# Mutations in a minibinder for an AsnC-type helix-turn-helix domain protein

## The starting design

The starting design is a 74-residue minibinder modelled against an AsnC-type helix-turn-helix domain protein from Pseudomonadaceae.

Target sequence: MNDIQLDRMDTRIISALRKDGRISHQQLSTQVGLSPSQCLRRVKKLEETGVIRGYTALIDESKLGNDINAWIIVTLHRNKPGARERVALLLQNRPWVRLATGITGDVDFMIRVVAPRMADFTKILVDELSCHPDISSTQSFICLDDLVGH

Starting binder sequence: SRREEQERRIRELIEALEDGDVIFVDVPFPVEDMDPEAKEYIRIVMDVIDVYRRRRGGRLPVRIRIIKRDRDDD

Predicted starting complex, target first:
Amino acid sequence: MNDIQLDRMDTRIISALRKDGRISHQQLSTQVGLSPSQCLRRVKKLEETGVIRGYTALIDESKLGNDINAWIIVTLHRNKPGARERVALLLQNRPWVRLATGITGDVDFMIRVVAPRMADFTKILVDELSCHPDISSTQSFICLDDLVGH
Amino acid sequence: SRREEQERRIRELIEALEDGDVIFVDVPFPVEDMDPEAKEYIRIVMDVIDVYRRRRGGRLPVRIRIIKRDRDDD
Repeated sequence: MNDIQLDRMDTRIISALRKDGRISHQQLSTQVGLSPSQCLRRVKKLEETGVIRGYTALIDESKLGNDINAWIIVTLHRNKPGARERVALLLQNRPWVRLATGITGDVDFMIRVVAPRMADFTKILVDELSCHPDISSTQSFICLDDLVGH
Repeated sequence: SRREEQERRIRELIEALEDGDVIFVDVPFPVEDMDPEAKEYIRIVMDVIDVYRRRRGGRLPVRIRIIKRDRDDD
């Protein structure tokens, strides 16, 4: 197990990056109280050690034509060897899955799914998930347009 | 009959949606076969939900649950 020691300045850098992943080194330097070169060095170390796992954009799916956004809880059949691995592979290889996480409890995965229209979402629920031999049930929570805000 | 039960469930869904209630839509069909009647029922349920979702500006507290059942049950 690798030990990663973070000091107060590293914590400040992480906090700034949580708010703005595109913050300039000059702005970061001002906020944290380190030179720009020290900020750069520390950010690179956080990246190299895996504390910073990556950077991504937050995307408004409705503006890409995905009218349906949903959370789906997926439950597998309990006595089927390999079921978890097969379904995990399915979820990792589908572009309509935006997030997939294994969870504890009496369910198996929580996933975020997008689709252009309700008919497309229905095909995902039926043809991709419910018809899958390893899946015993799904529970879907459709995100509302106004409540998502994006 | 299967058709009569489906029609009853659709009426109950519509009534709950009009009342603004929190709704759990269960689809307890044996989905391994996904015969045309089961697919049509699911399509109708989802279309009804979509109509009400659009009417309310997307504010609809609906949970959709699809549960596979044994073919020989019932």

All structures and binding effects described here come from computation, and none has been tested by experiment.

The binder's second strand pairs with a target strand: binder Ile64, Ile66 and Lys68 form backbone hydrogen bonds with target Ser140, Thr138 and Ser136, respectively. Alongside, the binder's second helix rests on a helical target surface, with Ile42 against target Val126 and Met46 against target Met118, Phe121 and Thr122.

Each candidate is compared with the parent sequence, meaning the best design up to that point. Mutated residues always belong to the binder.

## Valine in place of Pro28, glutamate in place of Pro36

This candidate scores far above the starting design and becomes the parent sequence. Neither position, in the first strand and second helix respectively, holds a steady target contact before or after. Elsewhere, binder Met46 gains target Leu125, while binder Lys68 stops packing against target Ile135. Replacing proline restores a backbone NH and frees the chain's geometry, so the benefit may come through the binder's own fold, though neither mutation can be credited alone.

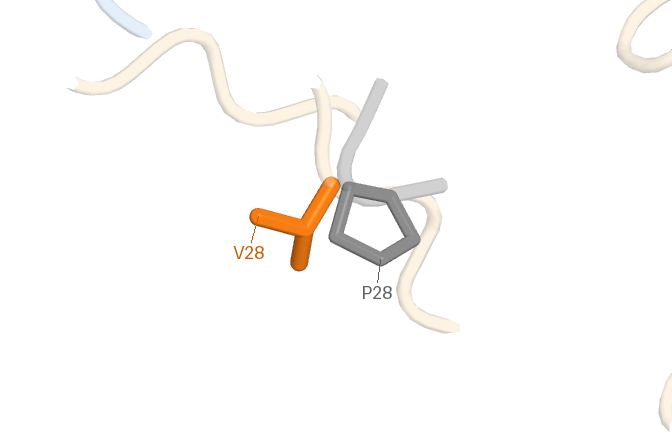
Valine in place of Pro28, with the old side chain gray and the new one orange; target residues, blue in these close-ups, are too distant to appear. These views use one predicted model apiece and draw its polar contacts as dashes; a bond that most other predictions lack is treated as absent in the text.

## Tryptophan in place of Arg63, arginine in place of Ile67

The two mutations are predicted to destabilize the complex and are dropped. Both second-strand positions keep their target partners, Phe141 for position 63 and Ser137 for position 67. However, binder Met46, Arg59 and Lys68 lose their packing with target Leu125, Leu144 and Ser130, respectively, suggesting that the bulkier strand sits slightly differently.

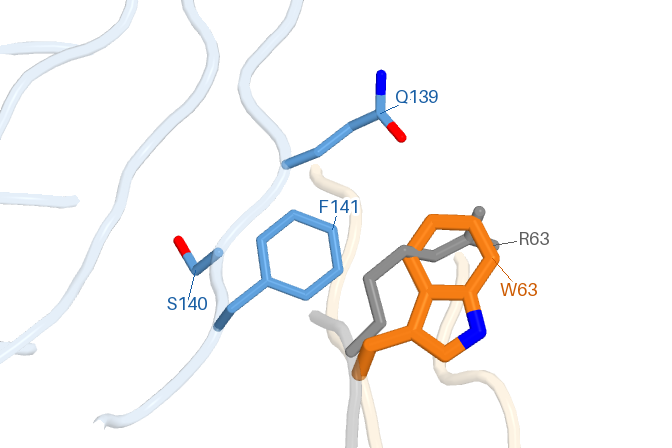
Tryptophan in place of Arg63, with target Gln139, Ser140 and Phe141.

## Glycine in place of Val31, isoleucine in place of Met34

The candidate scores about level with the parent sequence, which is retained. In this loop, position 31 has no steady target contact either way, and isoleucine lies against target Ser130 as methionine does. Binder Glu32 gains contact with target His77 and a salt bridge to target Lys80, without evident net benefit.

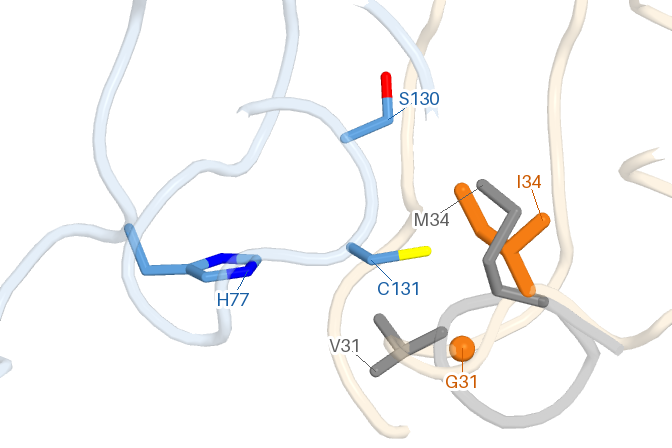
Isoleucine in place of Met34 and glycine in place of Val31, with target His77, Ser130 and Cys131.

## Histidine in place of Arg53

Predicted stability is essentially unchanged, and the parent sequence stays. Arg53, in the second helix, only grazes target Asp67, Ile68, Met118 and Ile142. Histidine settles against Met118, and binder Lys39 gains target Cys131. The long, charged arginine therefore appears dispensable in this background.

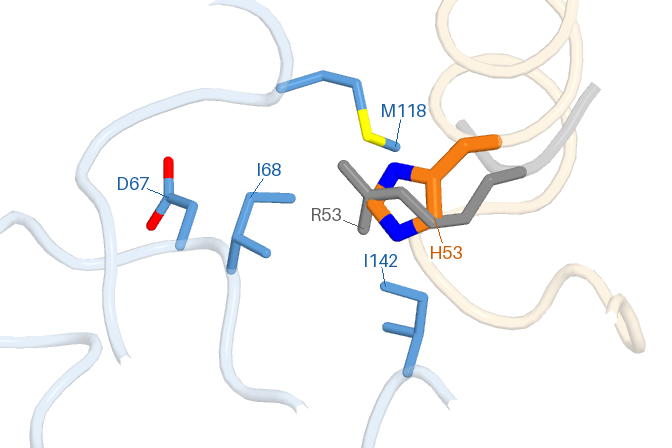
Histidine in place of Arg53, with target Asp67, Ile68, Met118 and Ile142.

## Tyrosine in place of Lys39, threonine in place of Ile67

This pair scores below the parent sequence and is not kept. Tyrosine, in the second helix, still meets target Val126, and threonine still meets target Ser137, but binder Met46 and Arg59 lose target Leu125 and Leu144. The cost could lie in removing a positive charge near target Asp127 or in making the strand more polar; the candidate does not separate these.

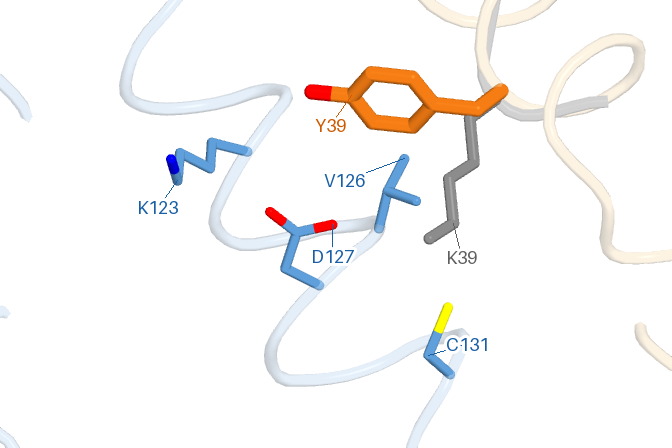
Tyrosine in place of Lys39, with target Lys123, Val126, Asp127 and Cys131.

## Asparagine in place of Arg53, methionine in place of Lys68

A large destabilization is predicted, and both mutations are discarded. Lys68, just beyond the second strand, hydrogen-bonds to the backbone of target Ser130, His132 and Ile135, where a target helix gives way to a loop. Methionine keeps the backbone pairing and packing with target Ser136 but has no amino group to donate those bonds. Asparagine merely brushes target Met118. Since position 53 tolerates histidine, the lost lysine is the likelier cause, although it is not tested alone.

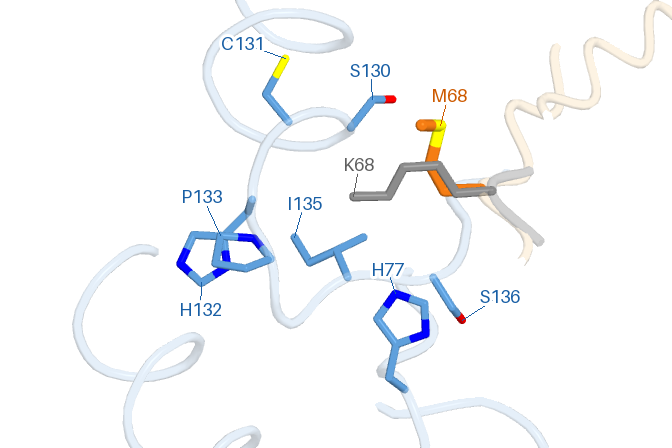
Methionine in place of Lys68, with target His77, Ser130, Cys131, His132, Pro133, Ile135 and Ser136.

## Glutamine in place of Lys39, leucine in place of Ile42

The parent sequence scores above this candidate and remains in use. Both helix positions still lie against target Val126, and glutamine also reaches target Cys131. Binder Arg43 gains contact with target Thr122 and a salt bridge to target Asp127, while binder Arg59 loses target Leu144. These contacts do not readily explain the decline, though this is another unfavorable candidate lacking the charge at position 39.

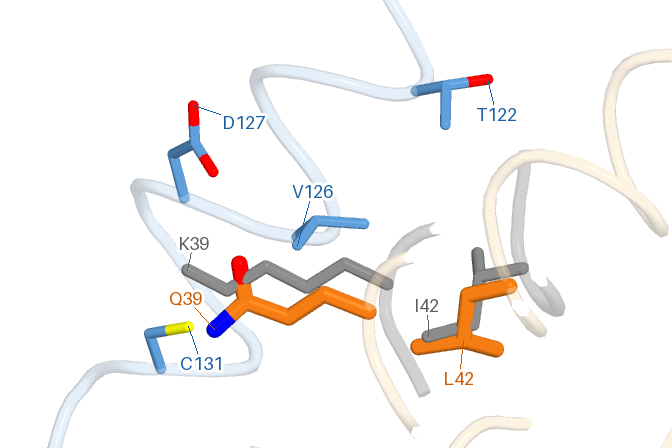
Glutamine in place of Lys39 and leucine in place of Ile42, with target Thr122, Val126, Asp127 and Cys131.

## Lysine in place of Ile64

On its own, this mutation scores far below the parent sequence and is rejected. Ile64 lies in the paired strand, backbone-bonded to target Ser140, whereas the lysine variant cannot be placed on the target with confidence. A plausible inference is that this position needs a nonpolar side chain and cannot accommodate a charge.

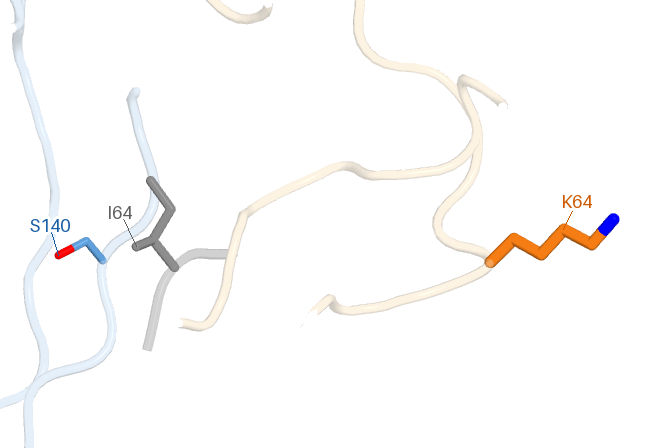
Lysine in place of Ile64, with the variant superimposed on the parent's pose beside target Ser140.

## Alanine in place of Met34, phenylalanine in place of Ile49

Together these are predicted to destabilize the complex, so neither carries forward. Alanine gives up the loop's contact with target Ser130. In the second helix, phenylalanine packs against target Met118 and Ile142, where isoleucine only skims Met118, but binder Met46 loses target Leu125. Either the shortened loop side chain or crowding by the ring could be responsible.

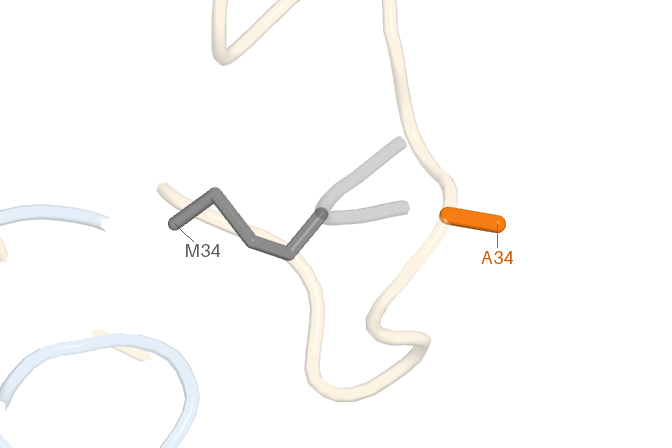
Alanine in place of Met34, with the old binder superimposed on the new pose and no target residue near enough to draw.

## Methionine in place of Asp50, phenylalanine in place of Arg59

The candidate falls far below the parent sequence and is set aside. Methionine keeps the helix's contact with target Met118. Phenylalanine keeps the loop against target Leu144 but cannot form the arginine's salt bridge to target Asp145, and binder Met46 loses target Leu125. Replacing two charged residues with hydrophobic ones may suit this edge of the interface poorly, though their separate effects are unknown.

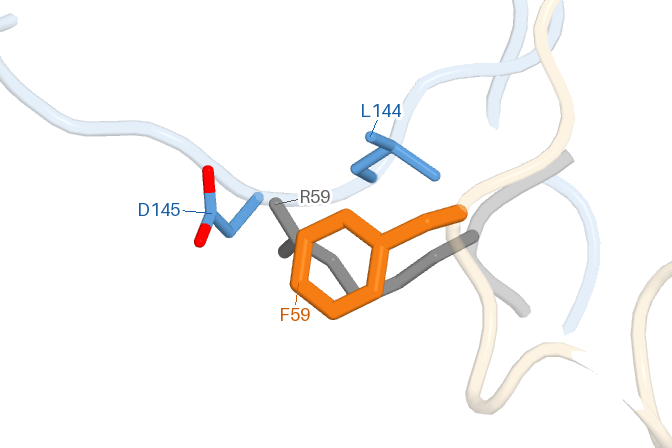
Phenylalanine in place of Arg59, with target Leu144 and Asp145.

## Aspartate in place of Arg43, alanine in place of Ile64

These mutations are predicted to destabilize the complex severely and are not adopted. Position 43, in the second helix, stays in marginal contact with target Thr122, and alanine preserves the backbone bond to target Ser140. Binder Lys39 gains a salt bridge to target Asp127, but binder Asp50 comes close to the like-charged target Asp67, and binder Met46 and Arg59 lose target Leu125 and Leu144. Reduced nonpolar bulk at position 64 and the charge reversal at position 43 are both possible causes.

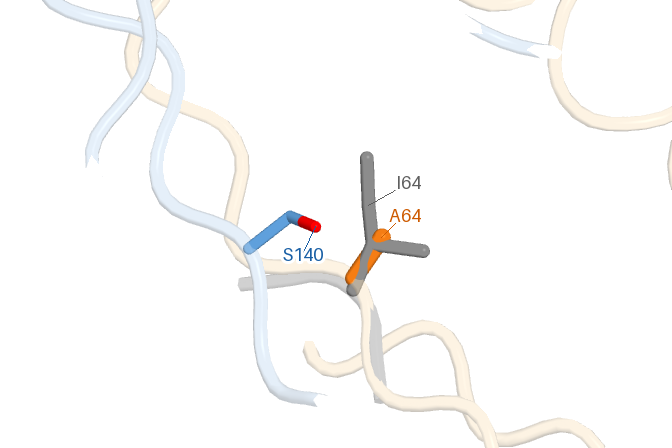
Alanine in place of Ile64, with target Ser140.

## Proline in place of Glu32

This mutation is predicted to stabilize the complex, and the candidate becomes the new parent sequence. Neither side chain at this loop position contacts the target steadily, so direct interactions do not explain the gain. Proline may stiffen the loop in a favorable shape. Binder Met46 loses target Leu125 here too, so that loss alone is a poor guide to outcome.

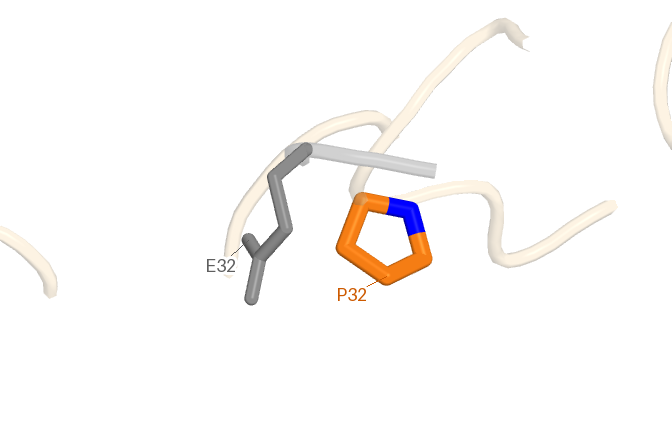
Proline in place of Glu32, with the old binder superimposed on the new pose and no target residue within drawing range.

## Valine in place of Ile64

The candidate scores much the same as the parent sequence, which keeps isoleucine. Valine retains the backbone bond to target Ser140 but loses the packing against Ser140 and target Ile142, while binder Arg59 gains a salt bridge to target Asp145. Taken with the lysine and alanine candidates, this suggests that a branched, nonpolar, strand-favoring residue is sufficient here.

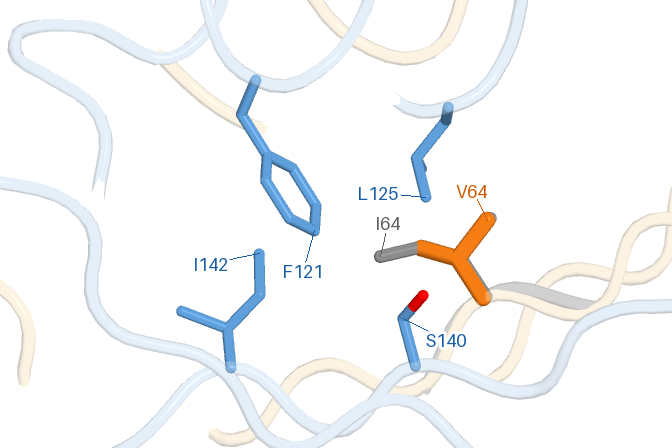
Valine in place of Ile64, with target Phe121, Leu125, Ser140 and Ile142.

## Aspartate in place of Ile66

Strong destabilization is predicted, leaving the parent sequence as it is. Ile66, in the second strand, packs against target Leu125. Aspartate keeps the backbone bond to target Thr138 and adds hydrogen bonds to Thr138 and target Ser130, but abandons Leu125. Binder Ile67 also loses target Ser137, while binder Lys39 gains a salt bridge to target Asp127. The new polar contacts probably cannot repay the cost of placing a carboxylate at a hydrophobic site.

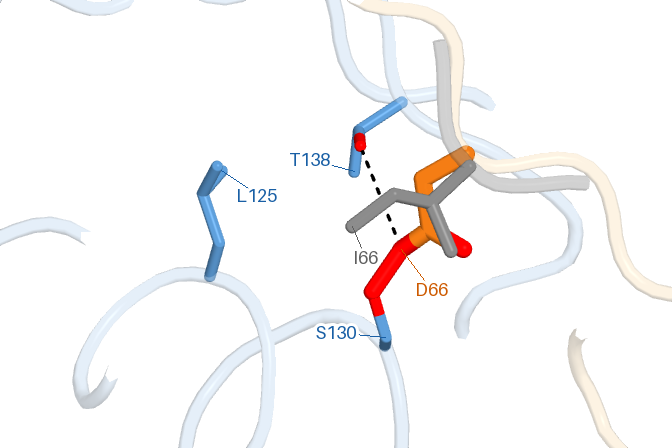
Aspartate in place of Ile66, with target Leu125, Ser130 and Thr138.

## Lysine in place of Arg59, tyrosine in place of Leu60

This combination scores below the parent sequence and is dropped. Lysine keeps the loop's positive charge and rests more fully against target Leu144 than arginine does, while position 60 makes only slight contact with Leu144 in both forms. The contacts offer no clear reason for the decline.

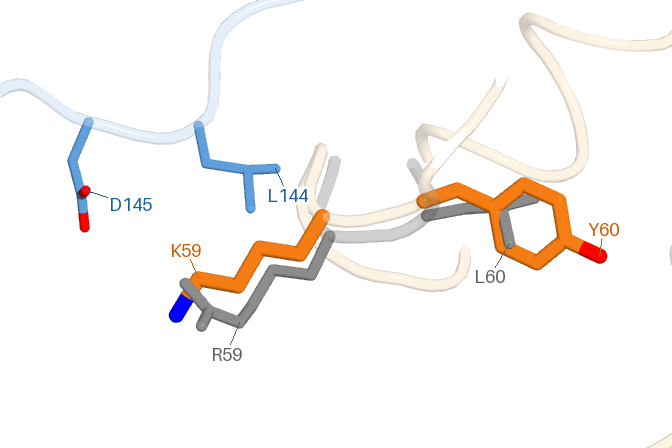
Lysine in place of Arg59 and tyrosine in place of Leu60, with target Leu144 and Asp145.

## Glycine in place of Asp21, valine in place of Ile64

The pair is predicted to destabilize the complex and is not retained. Loop position 21 has no steady target contact in either form. Valine again keeps its backbone bond while losing the packing with target Ser140 and Ile142, and binder Met34 and Met46 gain target Ser130 and Leu125. Because valine alone is neutral in this parent sequence, the glycine is implicated, perhaps through added flexibility in the binder.

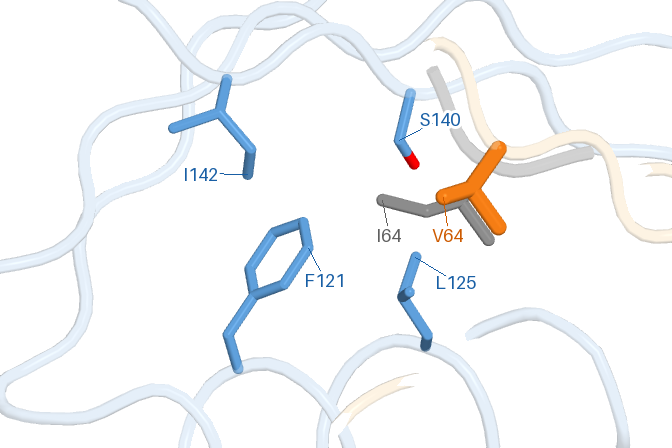
Valine in place of Ile64, with target Phe121, Leu125, Ser140 and Ile142.

## The final design

The best design carries valine in place of Pro28, proline in place of Glu32 and glutamate in place of Pro36. It scores far above the starting design, and its interface is predicted with confidence.

Final binder sequence: SRREEQERRIRELIEALEDGDVIFVDVVFPVPDMDEEAKEYIRIVMDVIDVYRRRRGGRLPVRIRIIKRDRDDD

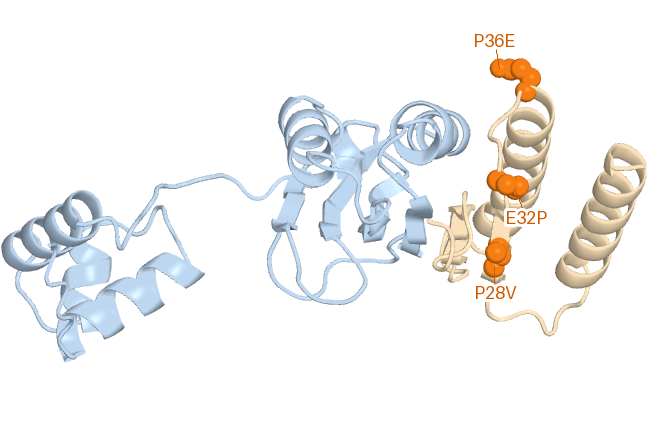
The final complex, with the target pale blue, the binder pale orange and side chains that differ from the start as orange spheres.

## What the predictions favor for this target

The predictions favor a binder strand whose positions 62, 64, 66 and 68 pair with the backbone of target Ile142, Ser140, Thr138 and Ser136. Position 64 suits isoleucine or valine, and position 66 a hydrophobic side chain against target Leu125. Lysine appears best at position 68, where it can hydrogen-bond to the backbone of target Ser130, His132 and Ile135.

Beside the strand, the favored design uses nonpolar Met34, Ile42 and Met46 to cover target Met118, Phe121, Thr122, Val126 and Cys131. Binder Lys39 and Arg59, near target Asp127 and Asp145, seem worth keeping, although neither is mutated alone.

The clearest thing to avoid is charge at position 64 or 66, and added contacts are no guarantee of a better prediction. All the retained mutations add or remove proline at positions without steady target contact, which suggests preserving the interface side chains while tuning the backbone that presents them.